The target is a DUF2283 domain-containing protein from Polycladomyces, possibly a single domain of it, and the binder is an antibody Fv.

Target: MKAQVTYDDYAGMGYIYFTPPTPGCVVKTVELEVNSDLMLDFDRNGRLVGIELGGKTSDRLKEWAGRNHIFEKHFHHDKGYFFRFMMTDLPHTLQYAVVEHVVFHFKDDRYNDFIGIDLYDIDQYSESFLVGN

Starting design: VH: EVQLQESGPSLVKPSQTLSLTCSVTGDFSDDETWSWIRKFPGNKLEYMGYIIDVVRLYYHPSLKSRISITRDTSKNQYYLQLNSVTTEDTATYYCASLNRNVWGAGTTVTVSS VL: DIVLTQSPATLSVTPGDSVSLSCRASQSKDIIIHWYQQKSHESPRLLIKYETTLLSGIPSRFSGSGSGTDFTLSINSVETEDFGMYFCQQTRLRQTTFGGGTKLEIK

Backbone model:
Amino acid sequence: MKAQVTYDDYAGMGYIYFTPPTPGCVVKTVELEVNSDLMLDFDRNGRLVGIELGGKTSDRLKEWAGRNHIFEKHFHHDKGYFFRFMMTDLPHTLQYAVVEHVVFHFKDDRYNDFIGIDLYDIDQYSESFLVGN
Amino acid sequence: EVQLQESGPSLVKPSQTLSLTCSVTGDFSDDETWSWIRKFPGNKLEYMGYIIDVVRLYYHPSLKSRISITRDTSKNQYYLQLNSVTTEDTATYYCASLNRNVWGAGTTVTVSS
Amino acid sequence: DIVLTQSPATLSVTPGDSVSLSCRASQSKDIIIHWYQQKSHESPRLLIKYETTLLSGIPSRFSGSGSGTDFTLSINSVETEDFGMYFCQQTRLRQTTFGGGTKLEIK
Repeated sequence: MKAQVTYDDYAGMGYIYFTPPTPGCVVKTVELEVNSDLMLDFDRNGRLVGIELGGKTSDRLKEWAGRNHIFEKHFHHDKGYFFRFMMTDLPHTLQYAVVEHVVFHFKDDRYNDFIGIDLYDIDQYSESFLVGN
Repeated sequence: EVQLQESGPSLVKPSQTLSLTCSVTGDFSDDETWSWIRKFPGNKLEYMGYIIDVVRLYYHPSLKSRISITRDTSKNQYYLQLNSVTTEDTATYYCASLNRNVWGAGTTVTVSS
Repeated sequence: DIVLTQSPATLSVTPGDSVSLSCRASQSKDIIIHWYQQKSHESPRLLIKYETTLLSGIPSRFSGSGSGTDFTLSINSVETEDFGMYFCQQTRLRQTTFGGGTKLEIK
């Protein structure tokens, strides 16, 4: 595992790891209901361990390829701590989707322009992997 | 630069399992897409599947009930296992990194009694 | 599944002829088309990526075009080393498939 964010130009596919990969850790893959070009990889405990982005959904991720520690830790008065990754200078979220305490942010009203993700089950993730120092 | 070399049996009996190894040498990363492709008699190509970083897999739907692609990072090797072969699995098998445009020389496997 | 249909199956030409090889996709949604050449006893050779981008070292007589469901590989003035099989290949999400191929042969 070399980078948290990868992009395969040949296939037009990006990937974000939320945990270091280990052999056989992914036991279930599903498409996001609102956008089938965003696929969710789960481990045997139901934890989201990574996402794969294809087509136009992956366009913004190209600039992030090779990076690590892309998340920031945030606090919400009602929801507590969470980890957030946002790819745009415009933090305006027009739409969002929720899966298993994970929030997917979109800049458009048709769920095509993915711009970020929030992870609310922070105890399931390594702060040093997601945020760094 | 990356180099790929297939190895394995040239003859397999029907109903047995075909097992092939792709040995990888050179300067590569763990995020490479490692593919298996086969060429049938009659010059048809079939993309069989890939593995990325030991966890991300794809199998062609027609093969998914009997194919397995795995990686051993300690040996820089990738493997193809195809169960319950028939004579229709007779082909030249290639391992490849498509994004690097690197292919092995291919290994011909005949399935015959 | 996305099916790629290549036509014609066989194209017989004389060196110096200009030819076009067709690849038609069953769906147009966000597919990426690449073109490969395969000569006898050789591994496939990538000629064109992303429908139109000619790889370094590939002769300029090769070109790719098309969009939507219809894609074309053109060879301007075929040379004797060009005879062999030509495949289009698509990728969408994790679905990667090859077309049935066109055999380019000497008349």

Structures and outcomes are all computed rather than measured, with binding judged by how a structure predictor rates each variant's interface. Heavy- and light-chain residues are prefixed H: and L:, target residues have no prefix, and numbering is sequential along each chain.

At the start, the target's loop residue Y10 sits among H:L98, H:N99, L:H34, L:Y36, L:Y50 and L:Q89. CDR-H2 lies against strand residues Y15 and Y17 and the loop from P21 to C25. Arginines in CDR-H2 and CDR-L3 pair with D37, D41 and E52. Each round mutates the reference, the best design so far.

## Round 1

H:Y50->H changes a residue that grazes E52, and L:H34->T replaces a histidine that packs on Y10 and hydrogen-bonds to its backbone. Should the pair be adopted, the target is predicted to be held far more weakly. H:H50 has no stable contact and L:T34 only brushes Y10. Threonine may be too short here, though the mutations cannot be separated.

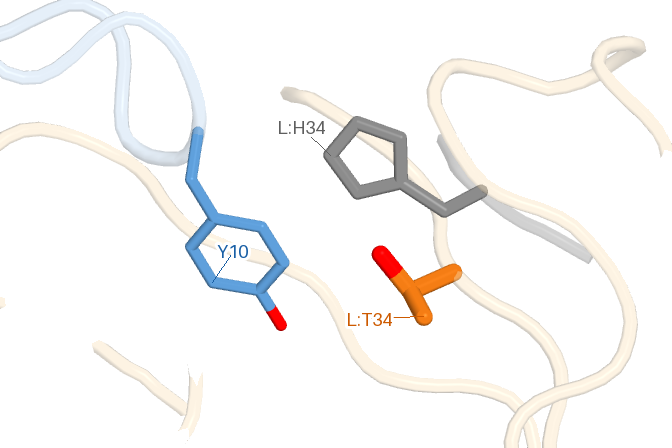
L:H34->T beside Y10, with the old side chain gray, the new one orange and target residues blue. Here and below, any dashes link polar atoms that lie close in one sampled model; the discussion ignores those that don't recur across predictions.

## Round 2

H:S29->D alters a residue with no lasting target contact, while H:L98->G removes a side chain lying against Y10. With these, the modelled hold loosens sharply. No reliable pose emerges, and the reference stays. Glycine could leave Y10 unsupported and make CDR-H3 more flexible.

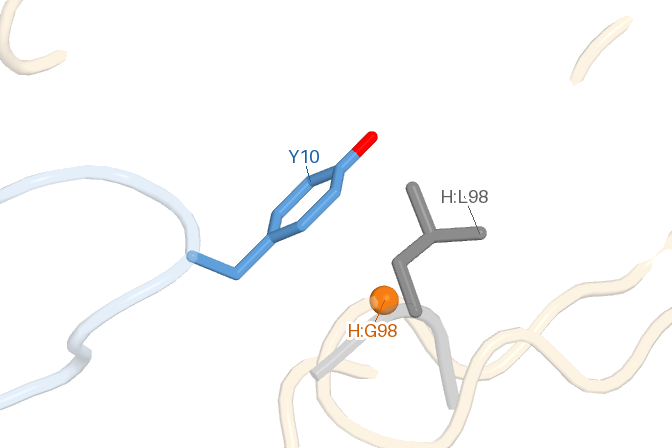
H:L98->G with Y10.

## Round 3

H:V54->A trims a contact with P23, and H:L98->E puts a charge where leucine meets Y10. The thing to know is that the pair greatly weakens the predicted interaction. The pose is uncertain, but burying a carboxylate against an aromatic ring is a plausible cost.

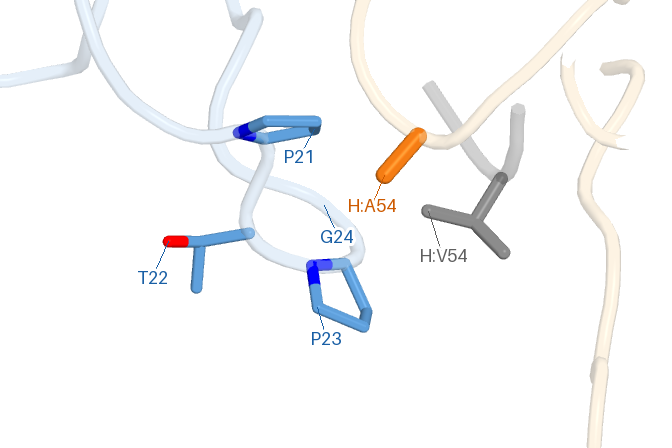
H:V54->A with P21, T22, P23 and G24.

## Round 4

H:V54->L enlarges the residue on P23, and L:H34->F swaps Y10's histidine partner for a nonpolar ring. The result is likely a far poorer binder than the reference. It cannot be placed with confidence. Phenylalanine cannot make the hydrogen bond to the Y10 backbone, which may contribute.

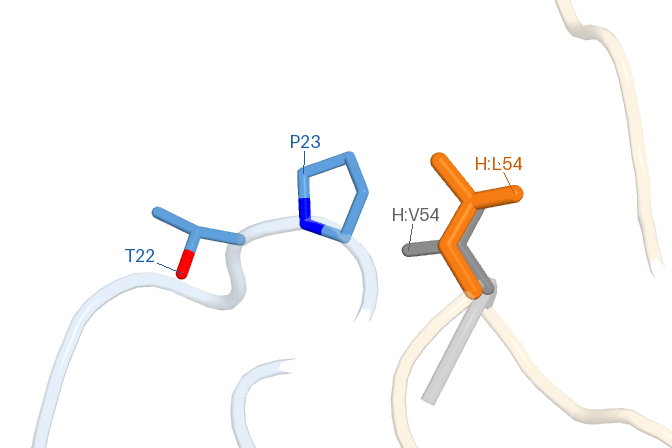
H:V54->L with T22 and P23.

## Round 5

H:V55->I extends a side chain resting on P21 and C25, and L:I32->Y replaces one that skims Y10, A11 and G12. Incorporating both is expected to reduce affinity greatly. No dependable pose results. Tyrosine might crowd the Y10 loop, but either mutation could be responsible.

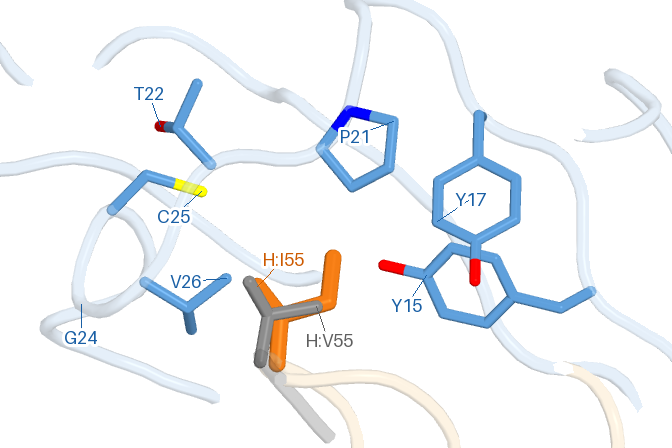
H:V55->I with Y15, Y17, P21, C25 and nearby residues.

## Round 6

H:V55->R changes the same valine on P21 and C25, alongside L:T52->S, which lies off the interface. Should these be adopted, the target is predicted to be held about equally tightly, so the reference stays. H:R55 keeps the valine's partners, reaches Y17, V26 and V49, and hydrogen-bonds to T19 and the V49 backbone. L:S52 makes no stable contact. The extra contacts bring no evident gain here.

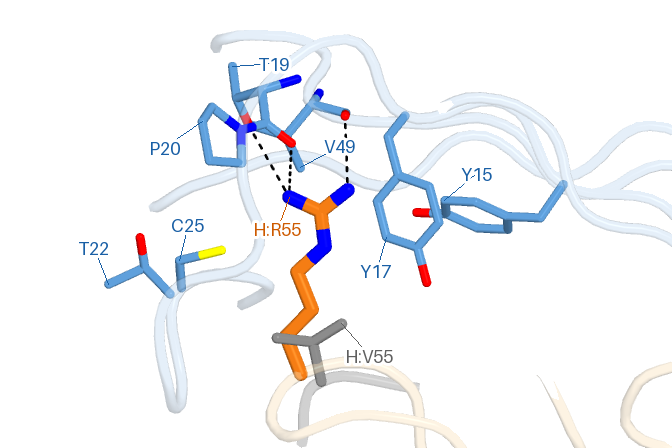
H:V55->R with Y15, Y17, T19, C25, V49 and nearby residues.

## Round 7

H:D53->L replaces a hydrogen-bond partner of Y17, and H:N99->H changes a residue packed against Y10. With these, the computed hold loosens greatly. The pose is unreliable. Leucine cannot hydrogen-bond to the tyrosine hydroxyl, and histidine may be too bulky beside Y10.

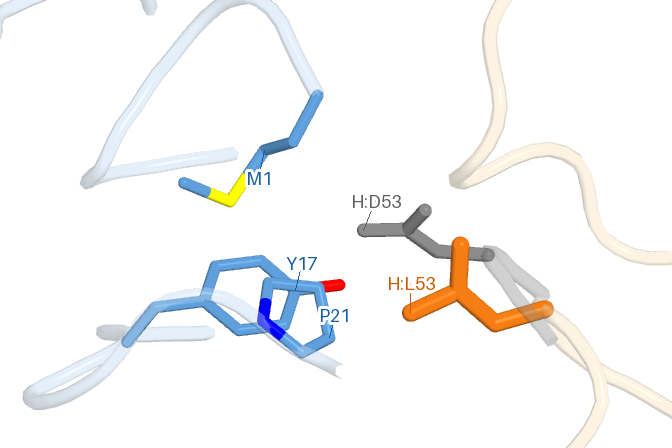
H:D53->L with M1, Y17 and P21.

## Round 8

H:V55->R, on P21 and C25, now comes with L:R92->Y, L:L93->F and L:T96->F. L:R92 forms a salt bridge with D37, L:L93 lies on D37 and G54, and L:T96 has no steady partner. Together they strengthen the predicted interaction, and all enter the new reference.

H:R55 sits much as in round 6, adding a hydrogen bond to Y15. L:Y92 hydrogen-bonds to D37, L:F93 spreads onto M13, M39, E52 and L53, and L:F96 reaches A11, although L:R94 loses its salt bridge with D41. Since the arginine brought no gain earlier, fuller CDR-L3 packing is a likely contributor, but no mutation is isolated.

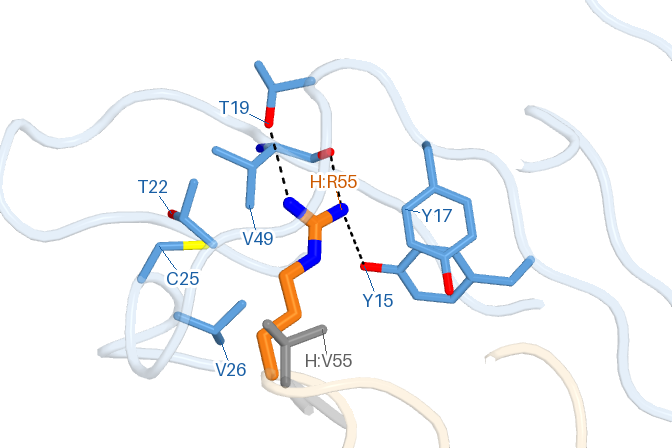
H:V55->R with Y15, Y17, T19, C25, V26, V49 and their surroundings.

## Round 9

L:I32->K replaces a residue glancing off D9 through G12, and L:F93->L restores leucine on the patch around M13, M39 and E52. This is likely a better binder than the reference, and both mutations are kept.

L:K32 packs on G12. L:L93 gives up M13 and a backbone hydrogen bond with A11 but retains its other partners, while L:T91 regains A11 and L:R94 regains D41. The smaller residue may let CDR-L3 settle, and lysine may suit the acidic surroundings.

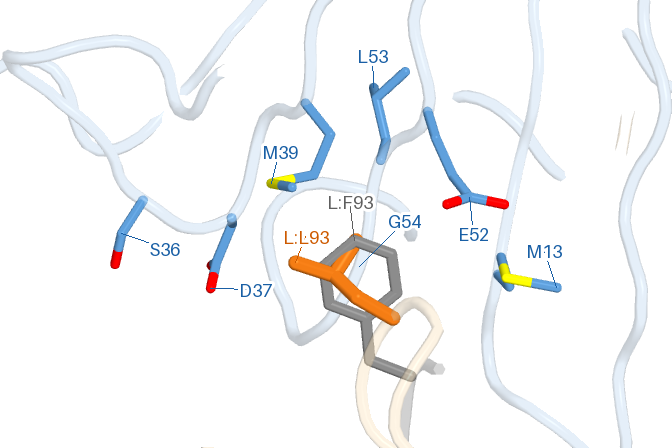
L:F93->L with M13, D37, M39, E52, L53, G54 and their surroundings.

## Round 10

The mutations are H:R55->M, H:R56->E, L:H34->Q and L:Y92->N. The old residues hydrogen-bond, respectively, to Y15, T19 and V49; to T6 and Y17; to Y10; and to D37. H:R56 also pairs with E52. Incorporating the set is predicted to cut affinity sharply. No trustworthy pose remains. A glutamate facing E52 would turn attraction into repulsion, one of several possible causes.

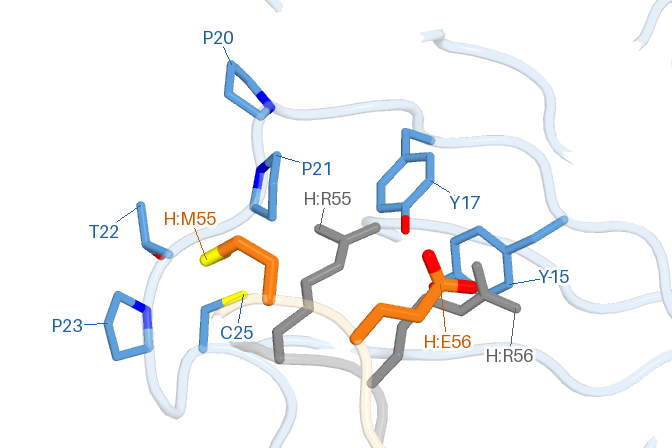
H:R55->M and H:R56->E, overlaid on the reference's pose, with Y15, Y17, P20 through P23 and C25.

## Round 11

H:D31->E lengthens a residue packed on T6, and H:Y50->V shrinks one that brushes M13 and E52. Should they be adopted, the target is expected to be held more weakly. H:E31 only grazes K2, and H:V50 has no stable contact. H:V54 also loses P21 and T22, and H:R56 its bond to T6, suggesting that CDR-H2 shifts.

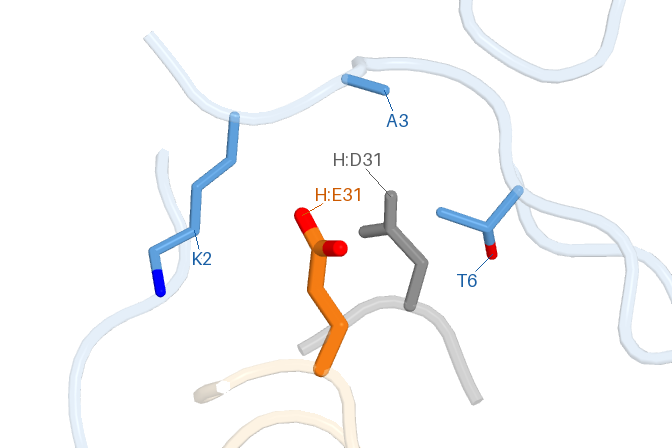
H:D31->E with K2, A3 and T6.

## Round 12

H:R55->I replaces the arginine reaching Y15, T19 and V49, and L:D30->S changes a residue that lies on G55 and K56 and hydrogen-bonds to the K56 backbone. With these, the modelled hold loosens. H:I55 touches only Y17 and L:S30 only G55, while H:D53 and H:R56 lose their hydrogen bonds to Y17. The arginine may help seat its neighbors in this design, though losing K56 could also matter.

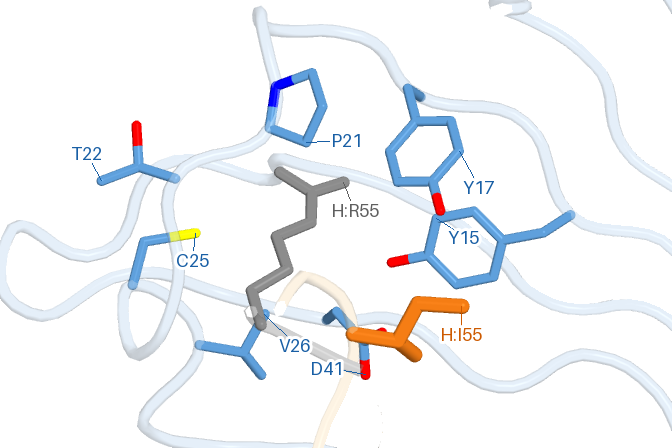
H:R55->I with Y15, Y17, P21, C25, V26 and nearby residues.

## Round 13

H:L98->A and H:N99->V alter the CDR-H3 residues packed against Y10. The pair greatly weakens the predicted interaction. H:A98 still meets Y10, but H:V99 only skims it and D8. H:T33 gains a hydrogen bond to D8, while L:T91 loses one to the Y10 backbone and H:R55 one to Y15. A looser pocket around Y10 is the likely reason.

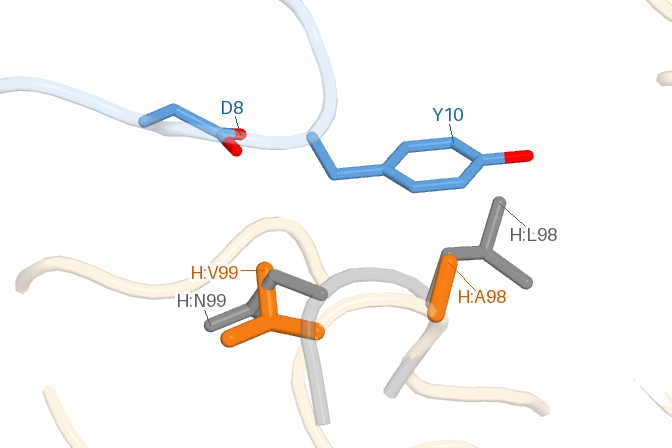
H:L98->A and H:N99->V with D8 and Y10.

## Round 14

H:L57->I and L:L55->E change CDR-H2 and CDR-L2 residues that have no stable target contact. The variant is likely a better binder and becomes the reference. Neither new residue engages the target, so the contacts do not explain the gain.

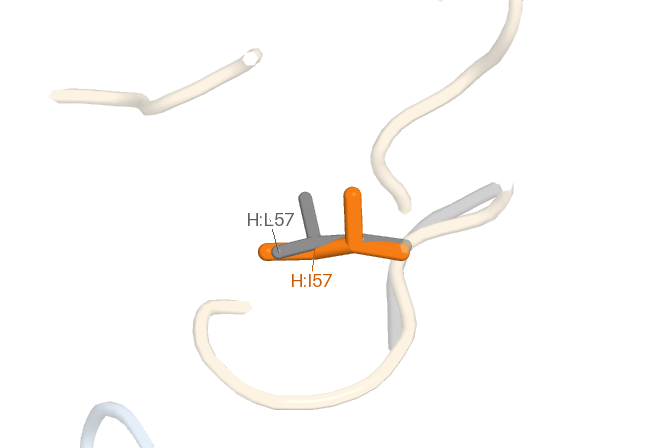
H:L57->I, with no target residue close enough to draw.

## Round 15

H:T33->D changes a residue grazing D8 and M13, and L:R94->Y replaces the arginine paired with D41 and E52. Incorporating both is predicted to reduce affinity greatly. H:D33 has no steady contact. L:Y94 hydrogen-bonds to D8 and packs on A11, M13 and E52, but the salt bridges are gone and heavy-chain contacts with T6 are lost. Removing a positive charge and adding a negative one probably suits this acidic surface poorly.

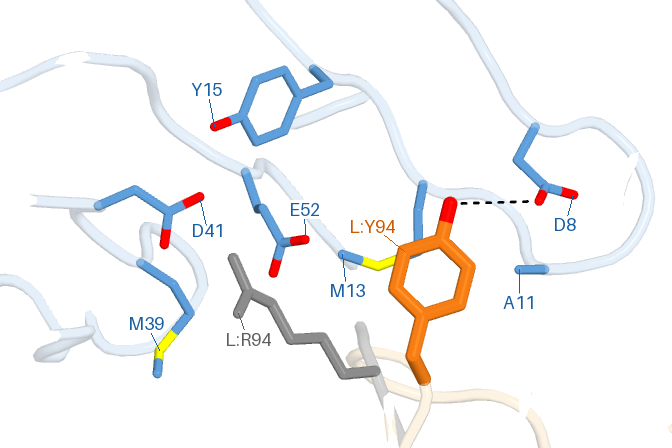
L:R94->Y with D8, A11, M13, D41, E52 and nearby residues.

## What the target favors

The best design is the round 14 reference, predicted with a confident interface to bind far better than the start. It carries H:V55->R, H:L57->I, L:I32->K, L:R92->Y, L:L55->E and L:T96->F.

Final design: VH: EVQLQESGPSLVKPSQTLSLTCSVTGDFSDDETWSWIRKFPGNKLEYMGYIIDVRRIYYHPSLKSRISITRDTSKNQYYLQLNSVTTEDTATYYCASLNRNVWGAGTTVTVSS VL: DIVLTQSPATLSVTPGDSVSLSCRASQSKDIKIHWYQQKSHESPRLLIKYETTLESGIPSRFSGSGSGTDFTLSINSVETEDFGMYFCQQTYLRQFTFGGGTKLEIK

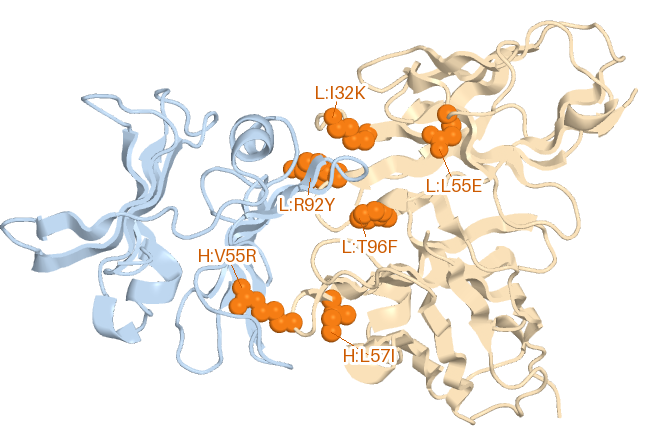
The final complex, with the target pale blue, the binder pale orange and side chains differing from the start as orange spheres.

Because mutations always come in groups, preferences at individual positions are inferred. The predictions favor a close-fitting pocket for Y10, with leucine at H:98, asparagine at H:99, and hydrogen bonds from L:H34, L:Y36, L:Q89 and L:T91. Every variant altering L:H34, H:L98 or H:N99 fares far worse.

Around Y15, Y17 and T19, they favor side chains that both pack and hydrogen-bond: H:D53, H:R55 and H:R56, with H:V54 on the proline-rich loop. E52 and D41 call for positive charge, supplied by H:R56 at E52 and L:R94 at both. D37 accepts a hydrogen-bonding tyrosine at L:92, while L:L93 covers M39 and G54, L:F96 meets A11 and L:K32 meets G12.

The changes to avoid, on these predictions, are reshaping the Y10 pocket, stripping CDR-H2 of its hydrogen bonds, and removing the arginines that face E52.